# Editing a nanobody against a grass serine hydrolase domain-containing protein

The target is a serine hydrolase domain-containing protein from Poaceae.

Target sequence: MGSLAGGVGARRPRFLCLHGFRTSGEIMRKQVVGKWPAEVTARLDLVFADAPFPAEGKSDVHGIFEPPYYEWFQFDKGFTEYRNFDKCLAYIEELMIKEGPFDGLMGFSQGSILSGALPGLQEQVS

Starting nanobody, numbered sequentially along the chain: QVQLVESGGGLVQVGGSLRLSCVVSGSVSSLLIMGWYRQAPGKRREMVADILFNDSTSYAGSVKGRFTISRDNAKKTSYLQMNNVKPEDTGVYYCRLLNLRTYWGQGTQVTVSS

Computed backbone of the complex, before any changes:
Amino acid sequence: MGSLAGGVGARRPRFLCLHGFRTSGEIMRKQVVGKWPAEVTARLDLVFADAPFPAEGKSDVHGIFEPPYYEWFQFDKGFTEYRNFDKCLAYIEELMIKEGPFDGLMGFSQGSILSGALPGLQEQVS
Amino acid sequence: QVQLVESGGGLVQVGGSLRLSCVVSGSVSSLLIMGWYRQAPGKRREMVADILFNDSTSYAGSVKGRFTISRDNAKKTSYLQMNNVKPEDTGVYYCRLLNLRTYWGQGTQVTVSS
Repeated sequence: MGSLAGGVGARRPRFLCLHGFRTSGEIMRKQVVGKWPAEVTARLDLVFADAPFPAEGKSDVHGIFEPPYYEWFQFDKGFTEYRNFDKCLAYIEELMIKEGPFDGLMGFSQGSILSGALPGLQEQVS
Repeated sequence: QVQLVESGGGLVQVGGSLRLSCVVSGSVSSLLIMGWYRQAPGKRREMVADILFNDSTSYAGSVKGRFTISRDNAKKTSYLQMNNVKPEDTGVYYCRLLNLRTYWGQGTQVTVSS
């Protein structure tokens, strides 16, 4: 908490933004810029990241937003295990180190699952 | 402005070897994940191998034990060593860089002939 308290007056709060299933960082950026009031987005430093894995199937936004589409992790065929979850966490952790510091995470859909799963990482980054 | 350029593709006989290179040019903040994907005619682009910032590697089951990914960060280059190639390895091979955004190369053709 010390670094946030020391730096708040000099910079905008910085958030790493994690997009939804089979979308992209660019798609999330367009959704936020297109839907949120400009005075809100102007007060934040929003950083949009692509998920590590190309989509393995159909995207709900096909025909609305341009590909490519990405996913953070996969369920196995029986929906009993996540595939690639550890790899995506390692990527997000290193990304927060290299592109940080971040004041928080913001997630849509699949990305919000990761936001909830990373409380120890948020403490390390902040 | 960031460009990925593959090289080393071509014709190779079954059981032979080939080494692909991918050079990243332009300004990037980091080289977090470098990888290789491939696409055969009529199929989806599939992951072949990747290498993380910490040198952790992953491979598709179909290439494990035959292909090796490596990188040289000073040269901003990844390599795919393809040994004991099979007809199923035929396709266009794309290098990939992920740091915040995904960057793809234009692809290099690998054709395995008997």

All structures and binding outcomes here are computed predictions, not laboratory measurements.

## 1. Thr102Lys

The starting nanobody is the first baseline. Its Thr102, in CDR3, hydrogen-bonds to target Asp50 through both backbone and side chain and rests against target Tyr70. With lysine here, predicted affinity falls sharply. The mutant has no reliably modelled pose, so its contacts are unknown, but a long side chain may not fit, even beside an opposite charge. Threonine stays.

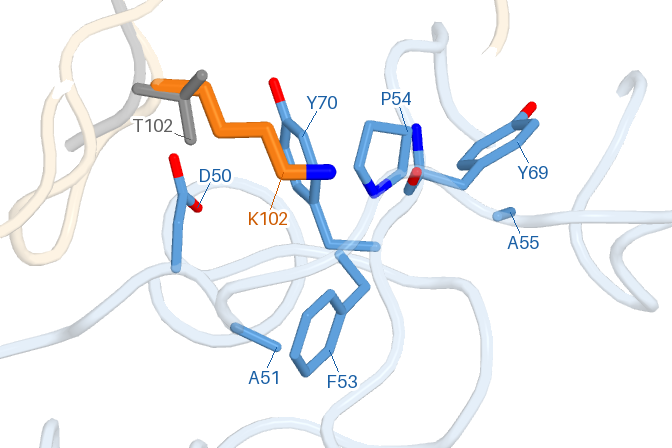
Thr102Lys overlaid on the baseline pose near target Asp50 and Tyr70, with the old side chain gray, the new one orange and target residues blue. Only one of the repeated predictions is pictured each time, with dashes for its possible hydrogen bonds; the text counts only contacts that most of the models share.

## 2. Arg101Pro

Proline replaces the neighbouring CDR3 residue, Arg101, which only grazes target Asp50. Predicted affinity falls steeply, and the edit is dropped. Again no dependable pose emerges. With so little contact to lose, a likely cause is that proline's ring distorts the loop backbone, which bonds to target Asp50 on either side.

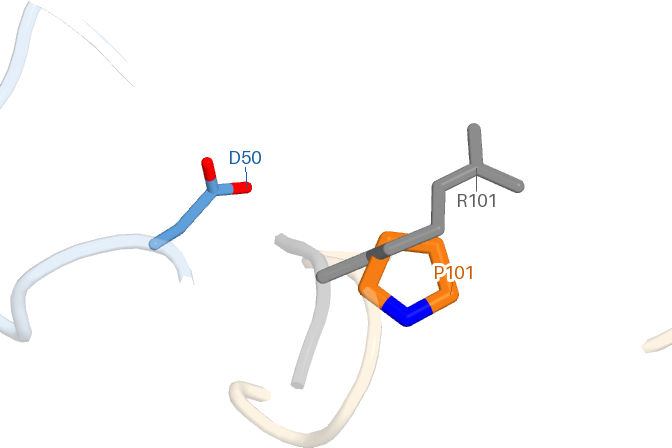
Arg101Pro beside target Asp50.

## 3. Thr102Ser

This edit removes a methyl group from binder Thr102, where it meets target Asp50 and Tyr70. Predicted affinity rises, and the mutant becomes the baseline. Serine keeps the backbone bond to Asp50, while its side chain now hydrogen-bonds to Tyr70, as does binder Trp104. Without the methyl, the hydroxyl probably has more room to orient.

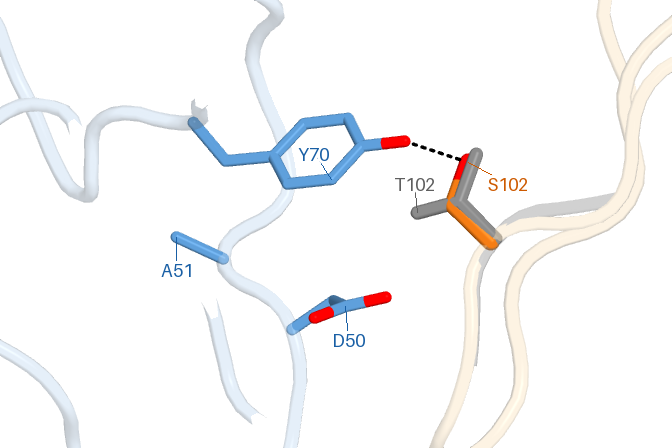
Thr102Ser with target Asp50, Ala51 and Tyr70.

## 4. Phe53Trp

In CDR2, Phe53 lies against Ala90 and Glu94 of a target helix. Tryptophan in its place raises predicted affinity and is carried forward. The larger ring keeps those contacts, reaches target Tyr91 and hydrogen-bonds to Glu94, which phenylalanine's ring cannot do. These gains apparently outweigh the lost contacts of binder Ser30 with target Lys98 and binder Ser58 with target Lys87.

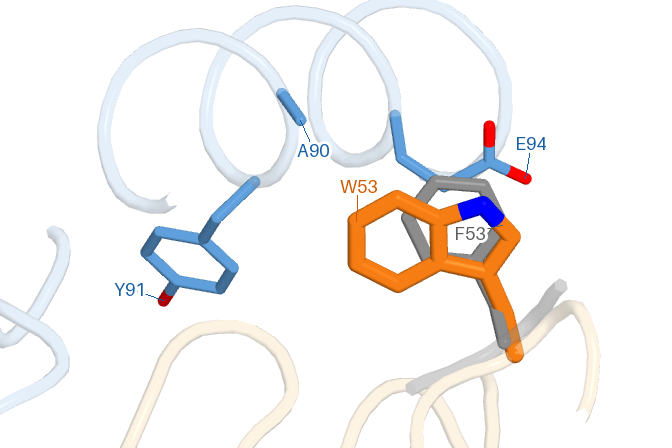
Phe53Trp with target Ala90, Tyr91 and Glu94.

## 5. Trp53Gly

Binder Trp53, covering target Ala90, Tyr91 and Glu94, now becomes glycine. The result is a large fall in predicted affinity, so tryptophan stays. Glycine makes no lasting contact, and the salt bridge from binder Asp50 to target Lys87 disappears, although binder Leu32 reaches Glu94. The ring seems to anchor CDR2 on the helix.

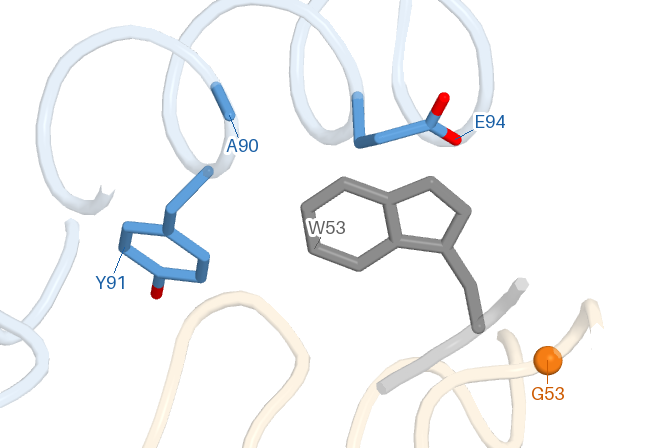
Trp53Gly with target Ala90, Tyr91 and Glu94.

## 6. Asn99Gly

Asn99 of CDR3 hydrogen-bonds to target Tyr91 through its backbone. When it becomes glycine, predicted affinity rises, giving a new baseline. The backbone bond survives. Binder Leu32 gains contact with target Glu94, and binder Leu100 trades target Glu99 for Phe48. Glycine allows backbone angles that other residues disfavor, which may let the loop settle more comfortably.

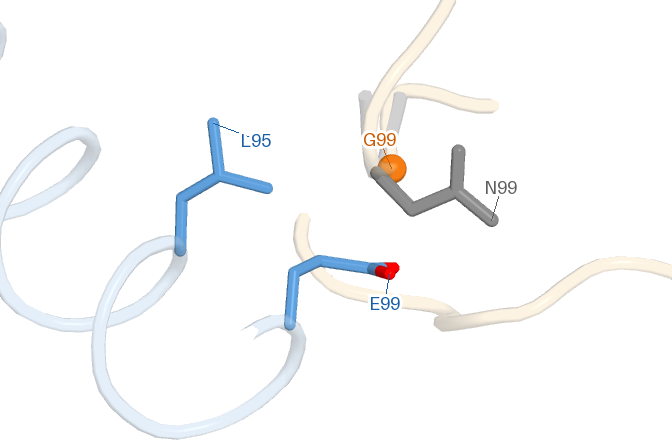
Asn99Gly near target Leu95 and Glu99.

## 7. Ser102Tyr

Tyrosine replaces binder Ser102, which bonds to target Asp50 and Tyr70. Predicted affinity falls far below the baseline, and serine is retained. The ring adds contacts with target Pro52 and Pro54, including a bond to the Pro52 backbone, but the Tyr70 bond is lost. More contact need not mean a better fit: the bulk probably strains this site.

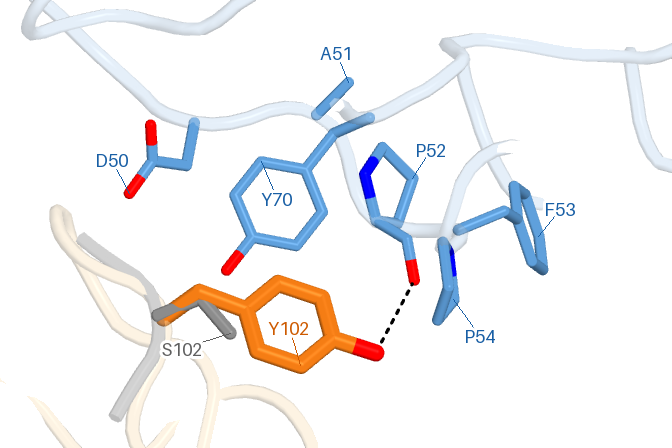
Ser102Tyr among target Asp50, Pro52, Pro54 and Tyr70.

## 8. Leu98Gly

Leu98 of CDR3 sits against target Pro52 and Tyr91. Changing it to glycine lowers predicted affinity, and the baseline stands. Glycine just brushes Tyr91. Binder Ile33, Leu52 and Arg96 pick up contacts, but these apparently cannot replace a nonpolar side chain fitted against the target's rings.

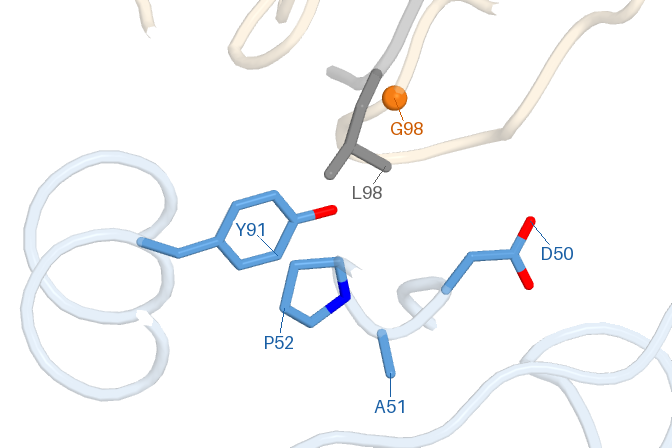
Leu98Gly near target Pro52 and Tyr91.

## 9. Ser102Glu

This mutant puts glutamate in place of binder Ser102, the partner of target Asp50 and Tyr70. Predicted affinity falls heavily, and the edit is discarded. Glutamate still bonds to both, but binder Trp104 loses its hold on target Pro54 and Tyr70. The longer side chain likely crowds its neighbour, and repulsion from target Asp50 may add to the cost.

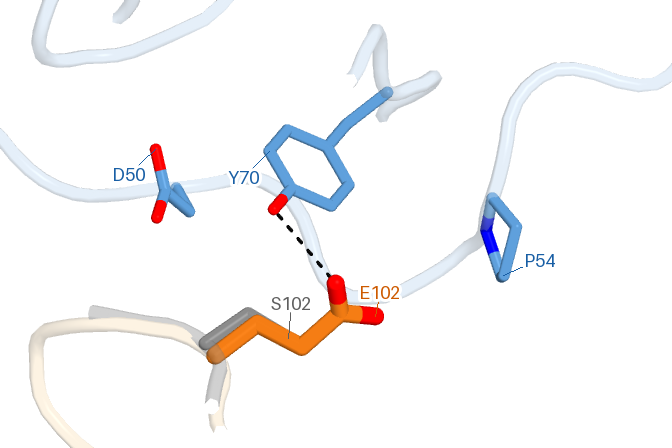
Ser102Glu with target Asp50, Pro54 and Tyr70.

## 10. Arg96Ile

Arg96 of CDR3 donates a hydrogen bond to the backbone of target Pro52. With isoleucine there, predicted affinity falls, so arginine remains. Isoleucine touches target Pro54 instead, while binder Leu32 loses target Glu94 and Lys98 and binder Leu98 loses target Tyr91. Beyond removing a bond, the branched side chain may shift how the nanobody sits.

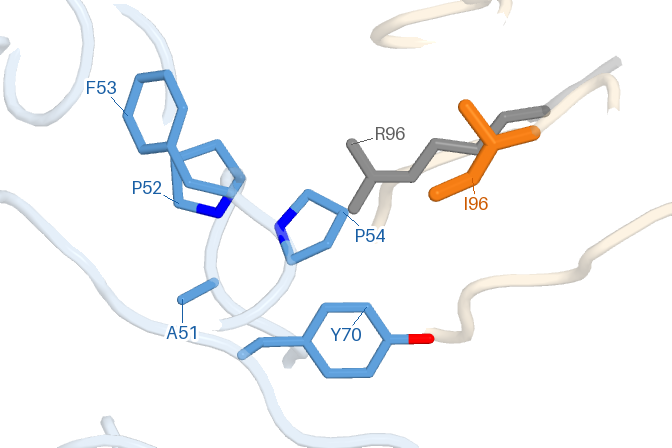
Arg96Ile near target Pro52, Pro54 and Tyr70.

## 11. Ser30Gly

In CDR1, Ser30 hydrogen-bonds to target Glu99. The glycine mutant shows a fall in predicted affinity and is set aside. Glycine only skims target Lys98 and Glu99, and binder Trp53 loses its bond to target Glu94. Pairing the serine hydroxyl with a carboxylate plausibly steadies the binder along the helix.

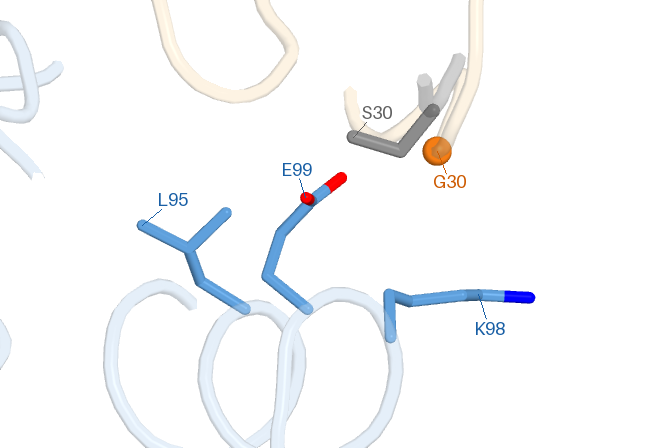
Ser30Gly with target Leu95, Lys98 and Glu99.

## 12. Arg96Tyr

Binder Arg96, bonded to the target Pro52 backbone, is exchanged for tyrosine. Predicted affinity falls, leaving the baseline unchanged. Tyrosine also bonds to that backbone, so this bond alone cannot explain arginine's advantage. The ring may disturb other contacts, since binder Ser102 loses its bond to target Tyr70 and binder Leu32 leaves target Lys98.

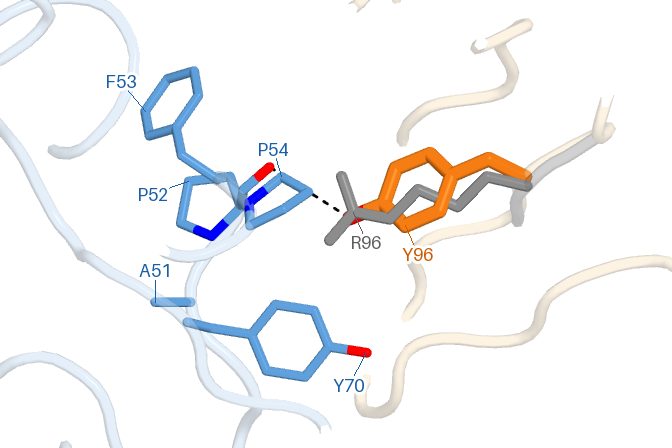
Arg96Tyr near target Pro52, Pro54 and Tyr70.

## 13. Leu32Gln

Leu32 of CDR1 nestles among target Tyr91, Glu94, Leu95 and Lys98. Substituting glutamine makes predicted affinity fall, and leucine is kept. Glutamine retains only Tyr91 and Glu94, and binder Ser30 no longer bonds to target Glu99. A polar amide is probably a poor match for a surface formed by a ring, a leucine and the carbon stems of charged residues.

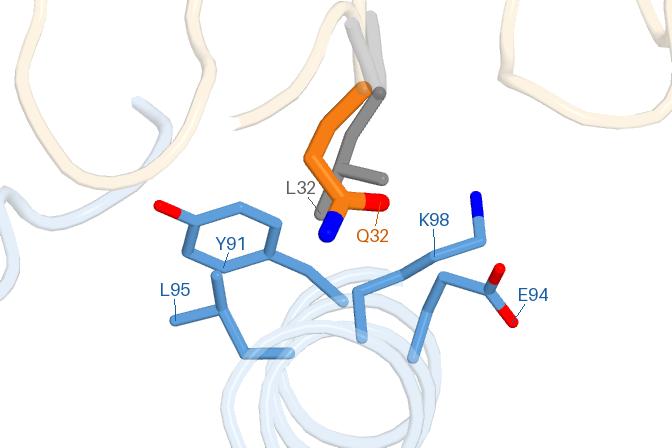
Leu32Gln among target Tyr91, Glu94, Leu95 and Lys98.

## 14. Trp53Thr

Threonine takes the place of binder Trp53, which spans target Ala90 and Tyr91 and bonds to Glu94. Predicted affinity falls, and the edit is not kept. Threonine makes only glancing contact with target Glu94 and Lys98. Although it can donate a hydrogen bond, it appears too short to cover the helix as an aromatic ring does.

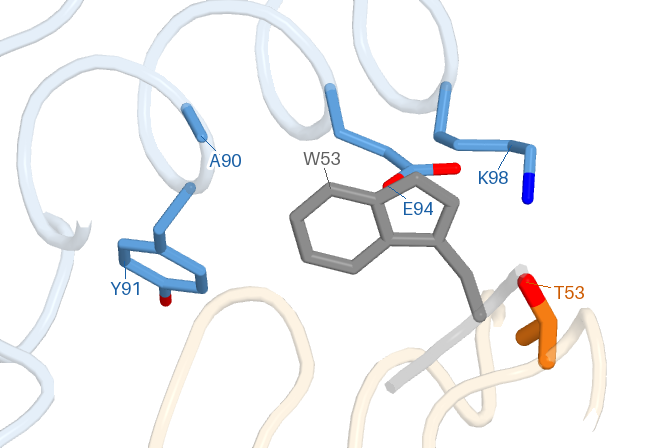
Trp53Thr with target Ala90, Tyr91, Glu94 and Lys98.

## 15. Leu98Trp

Here binder Leu98, in contact with target Pro52 and Tyr91, becomes tryptophan. A fall in predicted affinity follows, so leucine stays. The ring adds target Ala51 and Leu95 and bonds to the backbone of target Asp50. However, binder Leu32 loses its contact with Tyr91, binder Gly99 its bond there, and binder Trp53 its contact with target Ala90. The ring seems to make room by displacing its neighbours.

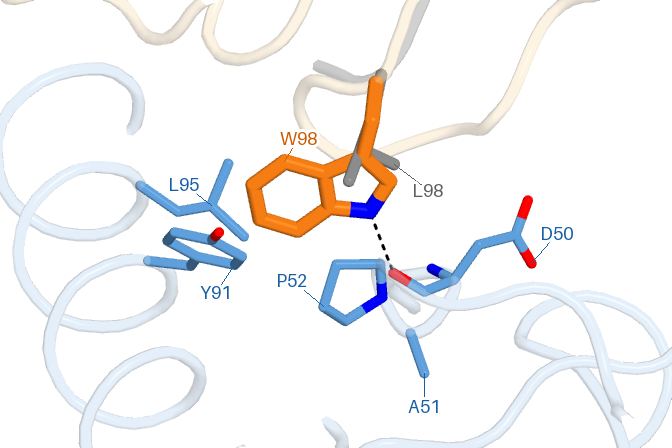
Leu98Trp among target Asp50, Ala51, Pro52, Tyr91 and Leu95.

## 16. Leu32Phe

Phenylalanine replaces binder Leu32 against target Tyr91, Glu94, Leu95 and Lys98. Predicted affinity falls, and the baseline holds. The ring touches the same residues, and binder Arg44 adds contact with target Glu56, so the contacts do not explain this result.

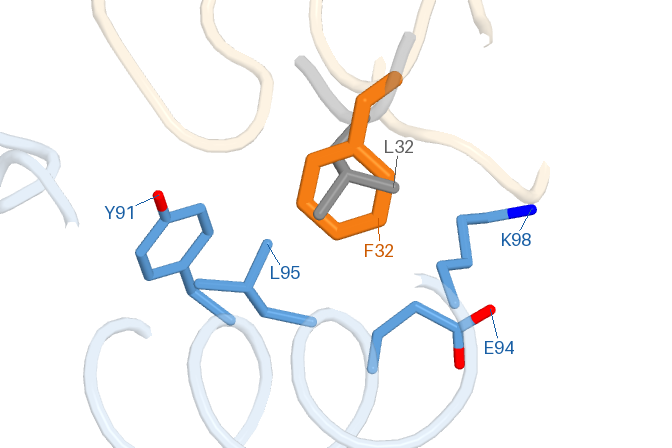
Leu32Phe among target Tyr91, Glu94, Leu95 and Lys98.

## 17. Ser102Lys

Binder Ser102, hydrogen-bonded to target Asp50 and Tyr70, changes to lysine. Predicted affinity falls sharply, and serine remains. As with Thr102Lys, no trustworthy pose is found. Positive, negative and aromatic replacements all fare badly here, which suggests that size matters more than charge.

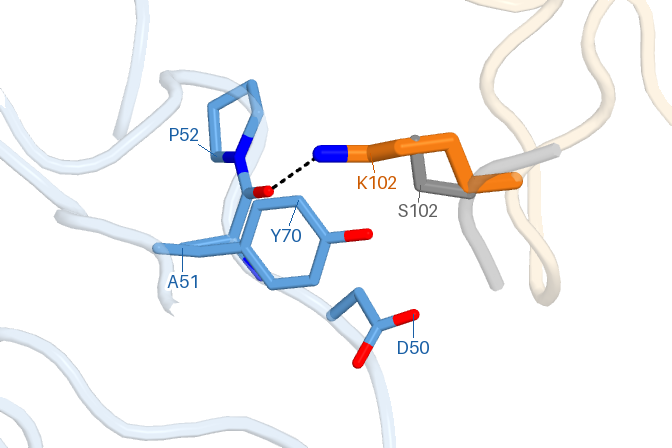
Ser102Lys near target Asp50, Pro52 and Tyr70.

## 18. Leu100Tyr

Leu100 of CDR3 lies on target strand residues Val47, Phe48 and Ala49 and on helix residue Leu95, and its backbone pairs with that of target Asp50. With tyrosine, predicted affinity is essentially unchanged, so the baseline keeps leucine. Tyrosine preserves the backbone bond and exchanges Phe48 for target Glu99, while binder Arg96 gains a bond to the target Ala51 backbone. This site apparently has room for either side chain.

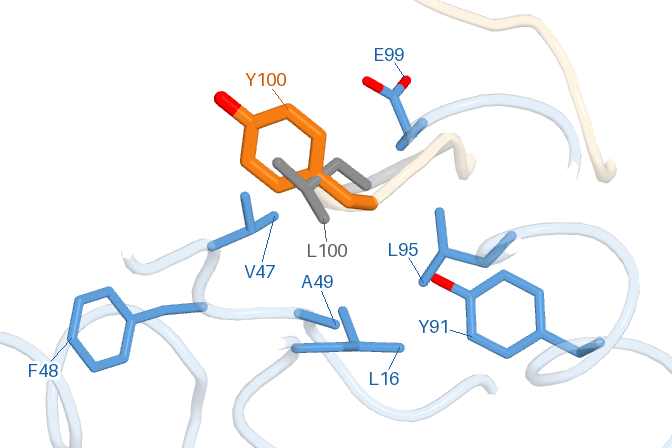
Leu100Tyr among target Val47, Phe48, Ala49, Leu95 and Glu99.

## What this target wants from a binder

The best design is mutant 6, which carries Phe53Trp, Asn99Gly and Thr102Ser. Its predicted affinity is far above that of the start, and its interface is modelled with confidence.

Final sequence: QVQLVESGGGLVQVGGSLRLSCVVSGSVSSLLIMGWYRQAPGKRREMVADILWNDSTSYAGSVKGRFTISRDNAKKTSYLQMNNVKPEDTGVYYCRLLGLRSYWGQGTQVTVSS

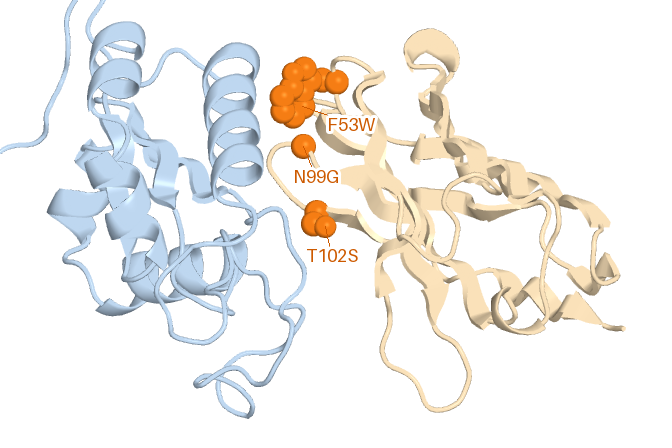
The final complex, with the target pale blue, the binder pale orange and side chains that differ from the start as orange spheres.

Along the target helix from Lys87 to Glu99, the predictions favor nonpolar packing edged by polar bonds. Binder position 53 does best with tryptophan, which both covers the helix and bonds to target Glu94. Position 32 prefers leucine to glutamine or phenylalanine, and position 30 prefers serine to glycine. Binder Ser29 also bonds to target Glu99, and binder Asp50 pairs with target Lys87, though no edit tests either.

On the target strand and loops around Asp50, Pro52 and Tyr70, the predictions favor a closely fitted CDR3: arginine at 96, a medium-sized nonpolar residue at 98, glycine at 99, leucine or tyrosine at 100, and a small hydroxyl side chain, preferably serine, at 102. They argue most strongly against long or bulky residues at 102, proline at 101 and removing the side chain at 53. Larger residues at 98 and 102 touch more of the target yet lower predicted affinity, so fit appears to be a better guide than added contact.